The target is a bacterial IclR-ED domain-containing protein.

Target sequence: MKLGKIYEQTNTILTVSRPIMKQLAYITGESVALFHLDGQTSICLAREFGSSRLVFSINEGDPMQLHASAAGRVLLAYGTEELRKKVLDVKCLERFTPLTMVDPGIIKVELAAIKKRGYAINRGERELEVAAVAAPVFNHENAVNSALAVVGPVQRFSDERIADILKELLDATCRISELLGASV

Starting binder: GEEEILEFIKNFIEGAPERYSEPESYALALASINIFMNAIRDLGFTSKRAKEVMRKLKELYSEFKALYEANQ

Folding the sequences together gives this model.
């Protein structure tokens, strides 16, 4: 694949996603981030701040390990078997907090559930005070190479709040996926 | 499939008291049990075995929650 084609595909998702991400951040009041699969990690392609201003360490261009984040688990759940093996069939998964799930068997059960329900929730596994909800973005081939996440403090991410956020997040990912040409 | 996942969870339940014997591990035990309870629900497992495994998970959760609270 030519480098120019990779650049154009990235610009397309950013062009369609940024307005939707800004609206999502406004409606939820929380930060919104778009993550793209890059080998065995992900890269934050875009970030929009909500009114509560997120001070956590997610910056555009930063790599993120897939097993410990909501967006990463979405990418793993919807990714290839080869990707899951490369990420999970390792001697030791990195622990970021005492809550980080590092047991590959437990993670695989979680990934199966994520694939069925269509989203991932993460509380305190990457940073103790941070929670996130993420959902897949489907491209024109109905493949998932990106995930959209709503990120904020764990104290505000009760089950009831997450249900409200999820409604808006799934609407946003559906709109982005449709603009990218997905038929799902 | 369902039988493989339920068997994995059953083995987890049986090993959990030893695996999570230290107080600093109780929060991770609770998180792990929640993953399994949610997975049974999300994957739609409604067999007799799935219901029995769910009951044991709830019992195990109550036990670790009590341990966690006692060690706050």
């Amino acid at each position: 694949m030519k480098l120019g084609k990779i650049y154009e595909q990235t610009n397309t998702i950013l062009t369609v996603s940024r307005p939707i991400m800004k609206q999502l951040a406004y409606i939820t009041g929380e930060s919104v981030a778009l993550f793209h699969l890059d080998g065995q990690t992900s890269i934050c392609l875009a970030r929009e701040f909500g009114s509560s201003r997120l001070v956590f360490s997610i910056n555009e261009g930063d790599p993120m390990q897939l097993h410990a984040s909501a967006a990463g688990r979405v990418l793993l759940a919807y990714g290839t078997e080869e990707l899951r093996k490369k990420v999970l069939d390792v001697k030791c998964l990195e622990r970021f907090t005492p809550l980080t799930m590092v047991d590959p068997g437990i993670i695989k059960v979680e990934l199966a559930a994520i694939k069925k329900r269509g989203y991932a929730i993460n509380r305190g596994e990457r940073e103790l005070e941070v929670a996130a909800v993420a959902a897949p973005v489907f491209n024109h081939e109905n493949a998932v190479n990106s995930a959209l996440a709503v990120v904020g403090p764990v104290q505000r991410f009760s089950d009831e709040r997450i249900a409200d956020i999820l409604k808006e997040l799934l609407d946003a990912t559906c709109r982005i996926s449709e603009l990218l040409g997905a038929s799902v | 499939g369902e039988e493989e996942i339920l068997e994995f969870i059953k083995n987890f339940i049986e090993g959990a008291p030893e695996r999570y014997s230290e107080p600093e591990s109780y929060a991770l035990a609770l998180a792990s049990i929640n993953i399994f309870m949610n997975a049974i629900r999300d994957l739609g497992f409604t067999s007799k075995r799935a219901k029995e495994v769910m009951r044991k998970l709830k019992e195990l959760y109550s036990e670790f929650k009590a341990l966690y609270e006692a060690n706050q």

Every structure and binding effect described here is a computed prediction rather than a measurement.

The first candidate is F36L. Phe36 sits on the binder's second helix and rests against the target's Ile106 and Val109. In the F36L variant, predicted recognition of the target is greatly improved over the starting design. Leu36 keeps only the contact with Val109, while the binder's Arg19 now lies snugly against the target's Asp103, already its salt bridge partner. A smaller hydrophobic side chain may let the helices settle more comfortably onto the target. This design becomes the incumbent, the best so far and the base for further swaps.

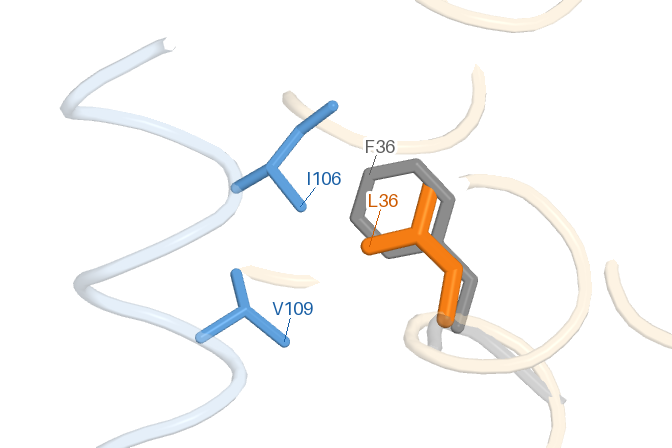
F36L beside the target's Ile106 and Val109, with the old side chain in gray, the new one in orange and target residues in blue. These views use one predicted model apiece and draw its polar contacts as dashes; the text counts only contacts that most of the models share.

Next comes L28V+L36K, both on the second helix, where Leu28 touches the target's Leu99 and Leu36 touches its Val109. The computed binding call is a large loss. The model finds no convincing placement for this binder, so there are no new contacts to read. Valine shortens one hydrophobic side chain and lysine brings a charge to a greasy patch, and either could be responsible. The incumbent stays.

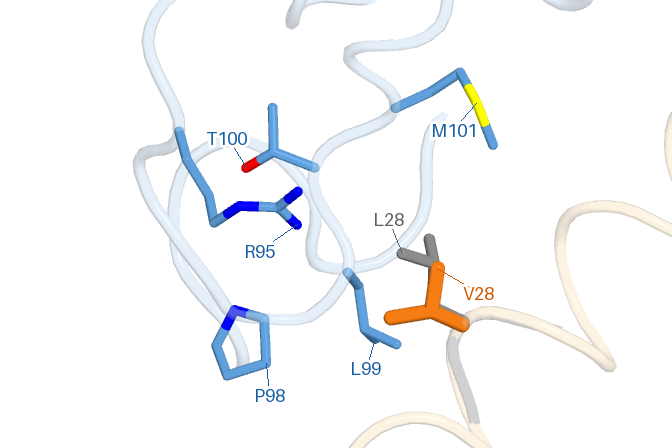
L28V, laid onto the earlier pose, near the target's Pro98, Leu99 and Met101.

E69D shortens an acidic side chain on the binder's third helix, where Glu69 has no steady contact with the target. Here, predicted binding gets much worse, and the complex has no reliable pose. Aspartate suits helices less well than glutamate, but the contacts do not explain so large a drop. The swap is discarded.

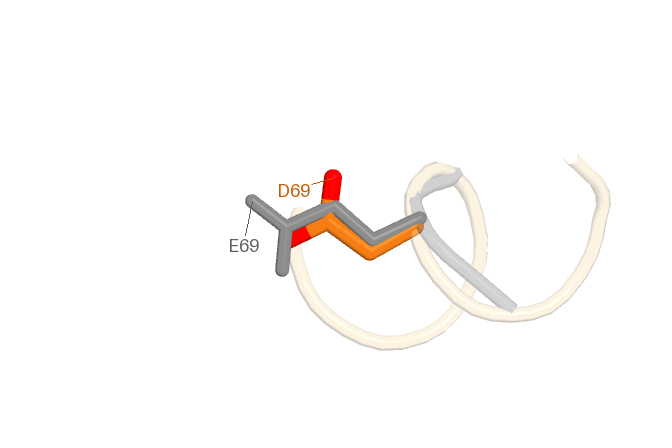
E69D, laid onto the earlier pose, with no target residue close enough to draw.

R19P+L43R changes two helices. Arg19, on the binder's first, pairs with the target's Asp103, and Leu43, on the second, lies across its Ala112, Ala113 and Lys116. Together the swaps strongly disfavor binding in the model, and no trustworthy arrangement emerges. Proline cannot form the salt bridge and tends to disrupt helices, while arginine would put a positive charge near Lys116. Their effects cannot be separated, and neither is kept.

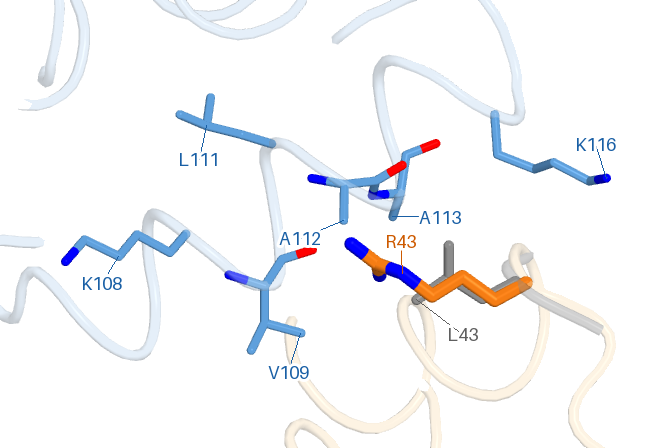
L43R, laid onto the earlier pose, near the target's Ala112, Ala113 and Lys116.

In F8S+I35L, the old residues share a partner: Phe8 on the first helix covers the target's Gly105, Ile106 and Val109, and Ile35 on the second meets its Ile106 and Glu110. With these swaps, the binder is expected to bind far less tightly. Ser8 only grazes Gly105 and Val109, and Leu35 holds only Glu110. The binder's Ile9 picks up Val109, but its Arg19 loses the close fit against Asp103. Losing the large ring is the natural suspect, though this pair alone cannot establish that. The incumbent holds.

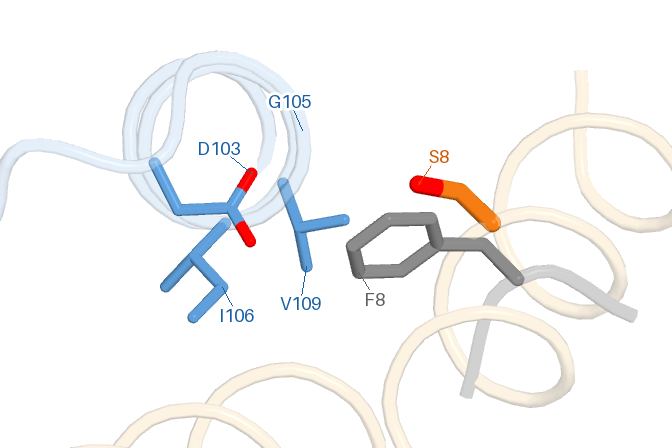
F8S facing the target's Gly105, Ile106 and Val109.

R19E+I35L reverses the charge of Arg19, the partner of the target's Asp103, and again replaces Ile35 beside its Ile106 and Glu110. With both in place, the binder plausibly binds about the same, according to the prediction. Glu19 has no lasting target contact, while Leu35 keeps both of isoleucine's partners. The salt bridge appears dispensable here, perhaps because an exposed charge pair competes with water. The incumbent is unchanged.

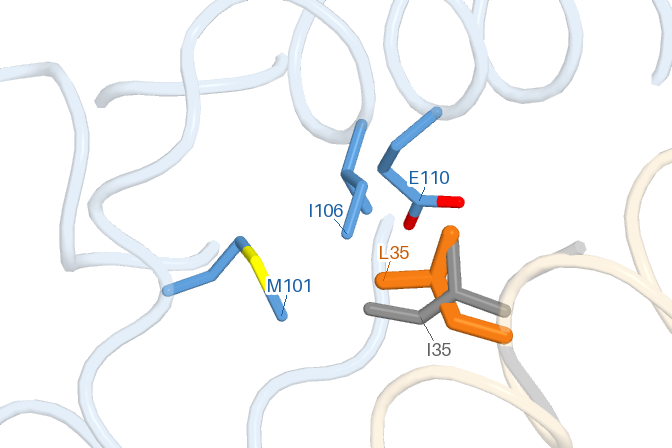
I35L near the target's Met101, Ile106 and Glu110.

L36I trades the binder's Leu36, which leans on the target's Val109, for its isomer. In this variant, modelled recognition of the target is much poorer than in the incumbent. Ile36 touches Ile106 instead of Val109, and its binder neighbor Ile35 loses Ile106. Isoleucine branches right next to the backbone, which may disturb the local fit. Since leucine also outperforms phenylalanine, shape seems to matter here as well as greasiness. Leu36 stays.

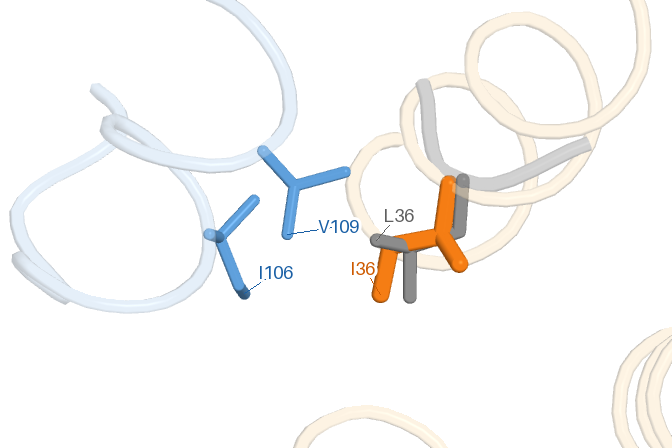
L36I beside the target's Ile106 and Val109.

R41E flips a charge on the binder's second helix, at an arginine with no consistent target partner. The predicted binding call is a heavy loss. Glu41 has no steady partner either, so the contacts offer no explanation. A shift in the binder's own charge balance, right beside its Asp42, is one possibility. Arg41 is retained.

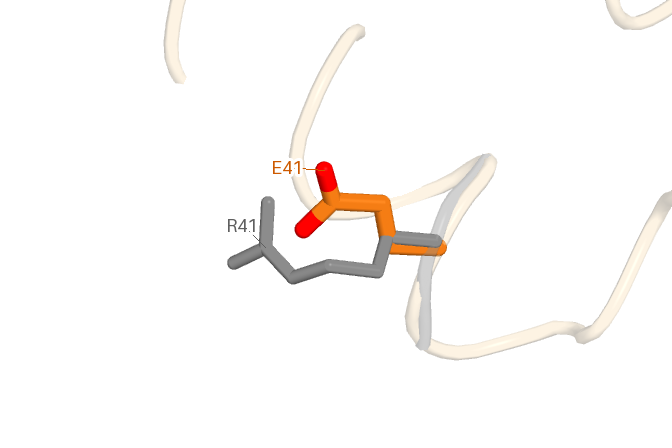
R41E, with the old binder laid onto the new pose and no target residue close enough to draw.

D42A removes the acid next door, where the binder's Asp42 lies against the target's Arg117 and forms a salt bridge with it. Computed binding to the target gets much worse. Ala42 makes no steady contact, and further away the binder's Arg19 loosens against Asp103 while its Ile35 loses Ile106. This charge pair probably pins the end of the second helix and helps position the rest of the binder. The swap is dropped.

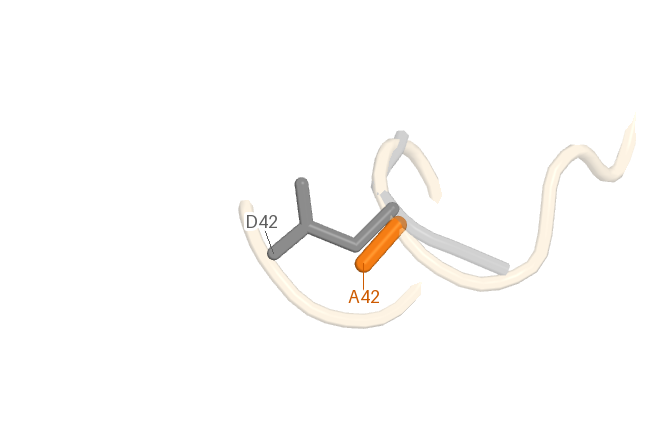
D42A, with the old binder laid onto the new pose and no target residue close enough to draw.

L28M puts a longer, more flexible side chain where the binder's Leu28 meets Leu99 on a target loop. The swap disfavors binding in the prediction. Met28 keeps Leu99 and also reaches the target's Met101, but the binder's Arg19 sits less closely against Asp103. The added reach may cost flexibility or nudge the binder out of position, so an extra contact need not be a benefit. Leucine remains.

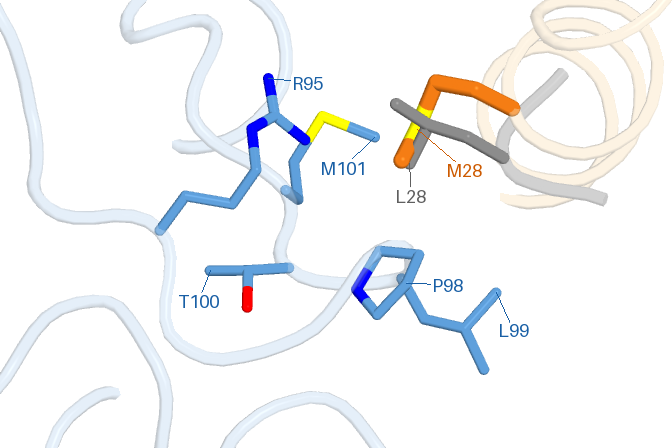
L28M by the target loop carrying Pro98, Leu99 and Met101.

I35M tries the same side chain at the binder's Ile35, which contacts the target's Ile106 and Glu110. With I35M, the binder is expected to bind about as tightly as before. Met35 keeps Glu110 but gives up Ile106. The position seems forgiving among hydrophobic residues of similar size, possibly because the binder's Phe8 and Phe12 also cover Ile106. The incumbent carries on.

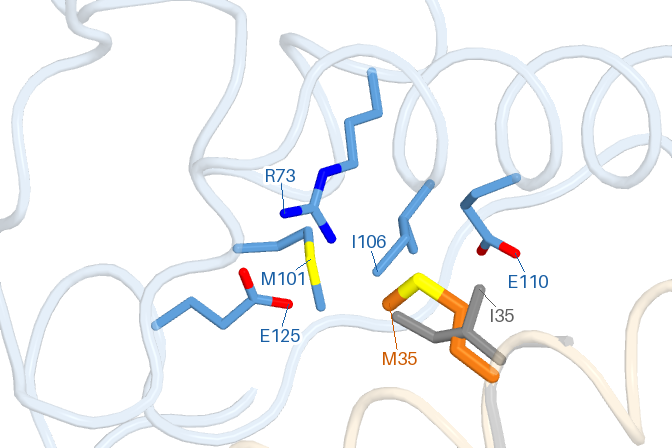
I35M near the target's Met101, Ile106 and Glu110.

T46V replaces a hydroxyl with a methyl group in the loop after the binder's second helix, where Thr46 has no steady target contact. With this swap in place, the prediction is that the binder plausibly binds better. Val46 has no steady contact either, so the interface does not account for the gain, though valine might help the loop pack within the binder. The new incumbent carries F36L+T46V.

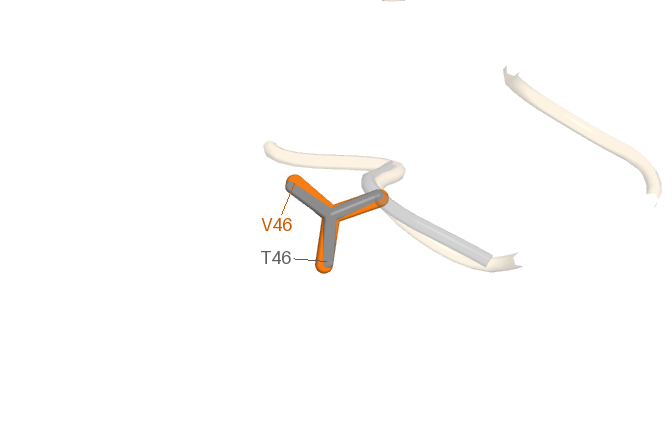
T46V, with no target residue close enough to draw.

I35L now appears alone, replacing the binder isoleucine that touches the target's Ile106 and Glu110. Predicted recognition of the target is about equal to that of the incumbent. Leu35 preserves both contacts, consistent with a tolerant site. That also points toward F8S as the main cause of the earlier F8S+I35L loss. Ile35 is kept.

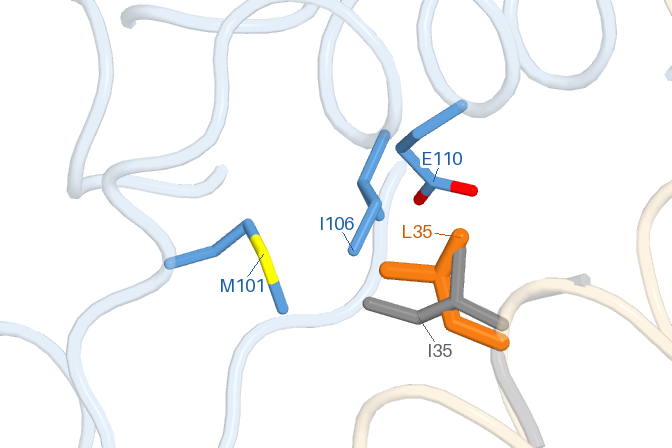
I35L among the target's Met101, Ile106 and Glu110.

S32W puts the largest side chain at Ser32, a residue on the binder's second helix that just brushes the target's Met101 and Ile106. The modelled binding call is a large loss, and the binder can no longer be placed with confidence. Serine's light contact probably reflects a narrow gap with too little room for tryptophan. The incumbent stands.

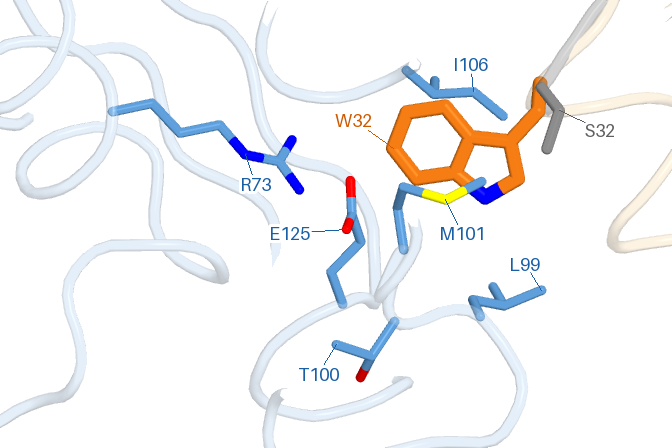
S32W near the target's Leu99, Met101 and Ile106.

F8V returns to the binder's Phe8, whose ring spans the target's Gly105, Ile106 and Val109. This time, predicted binding gets far worse. Val8 still meets Gly105 and Val109 but misses Ile106, and the binder also loses the close packing of Arg19 on Asp103 and of Ile35 on Ile106. Glycine leaves a shallow spot on the target helix that a broad ring can fill, and neither valine nor serine appears large enough. Phe8 stays.

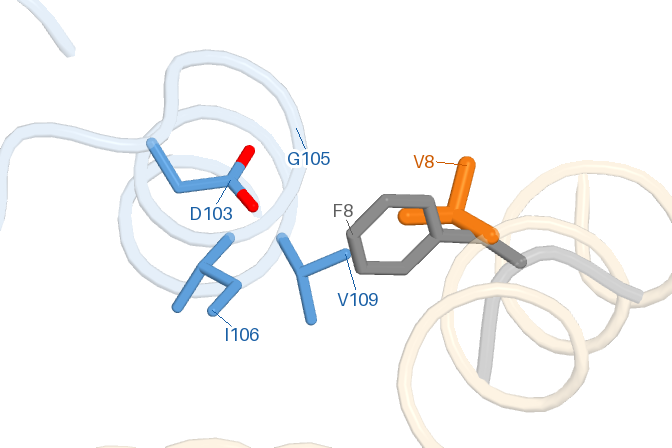
F8V facing the target's Gly105, Ile106 and Val109.

N38G strips the side chain from Asn38, on the binder's second helix, which has no regular contact with the target. The swap has an essentially neutral influence on computed binding. Gly38 has no steady partner either, and although glycine usually weakens a helix, no clear penalty shows here. It is not carried forward.

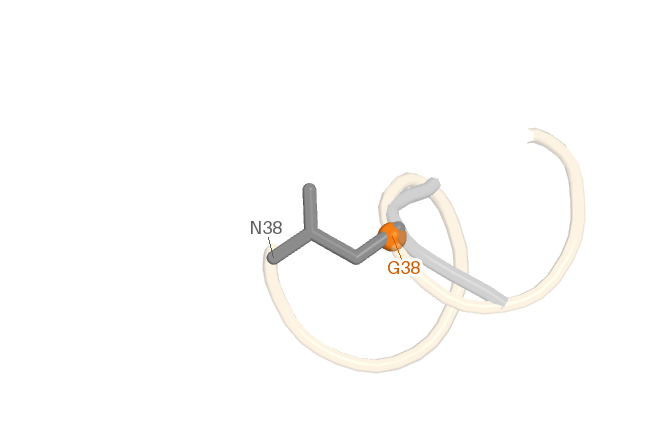
N38G, with no target residue close enough to draw.

E69D comes up again, now on the incumbent that includes Val46, with the binder's Glu69 still lacking a target partner. The binder is expected to bind roughly as tightly as the incumbent, and Asp69 also stays out of steady contact. The same swap was predicted to be very damaging before, so either the background matters or that result reflects variability in the modelling. Glu69 is retained.

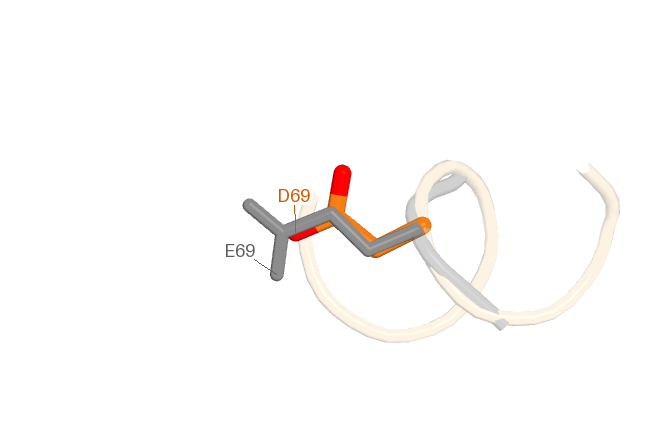
E69D, with no target residue near enough to show.

A31K+S62D adds a positive charge on the binder's second helix and a negative one on its third. Neither Ala31 nor Ser62 has a steady target contact. With the pair in place, the model suggests that the binder plausibly binds better. Lys31 lies against the target's Leu99 and Glu125, forms a salt bridge with Glu125 and donates a hydrogen bond to the backbone of its Arg123. Asp62 gains no steady partner. Lysine's hydrocarbon stem and charged tip suit this mixed surface, making it the likelier contributor, but neither swap is tested alone. Both are kept.

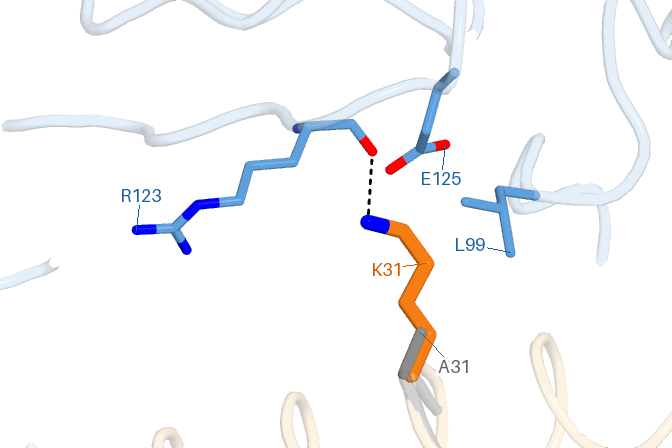
A31K with the target's Leu99, Arg123 and Glu125.

The best design overall carries A31K+F36L+T46V+S62D. It has a confidently modelled interface and is predicted to bind far better than the starting design.

Final binder: GEEEILEFIKNFIEGAPERYSEPESYALALKSINILMNAIRDLGFVSKRAKEVMRKLKELYDEFKALYEANQ

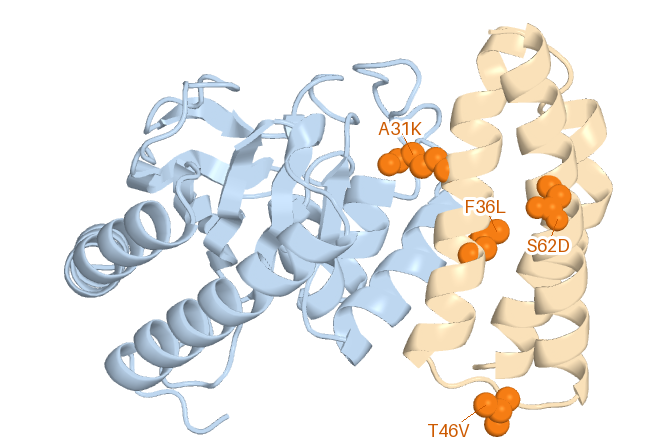
The whole final complex, with the target in pale blue, the binder in pale orange and side chains that differ from the start as orange spheres.

For this target, the predictions favor a well-fitted hydrophobic face against the helix bearing Gly105, Ile106 and Val109. On the binder, that means a large ring at position 8, supported by Ile5 and Phe12, and leucine rather than phenylalanine or isoleucine at 36. Position 35 accepts isoleucine, leucine or methionine. Leu28 covers the target's Leu99, and Leu43 covers its Ala112, Ala113 and Lys116.

Among the binder's charges, the predictions favor Asp42 facing the target's Arg117. Lys31 reaching the target's Glu125 looks useful, with the caveat that it arrives alongside Asp62, whereas the bridge from binder Arg19 to target Asp103 seems optional. Valine at 46 and arginine at 41 are preferred for reasons the contacts do not reveal.

The predictions argue against shrinking the binder's Phe8, crowding position 32 with tryptophan, using methionine at 28 or removing the acid at 42. Proline at 19, valine at 28 and positive charges at 36 or 43 also look risky, though each is seen only alongside another swap.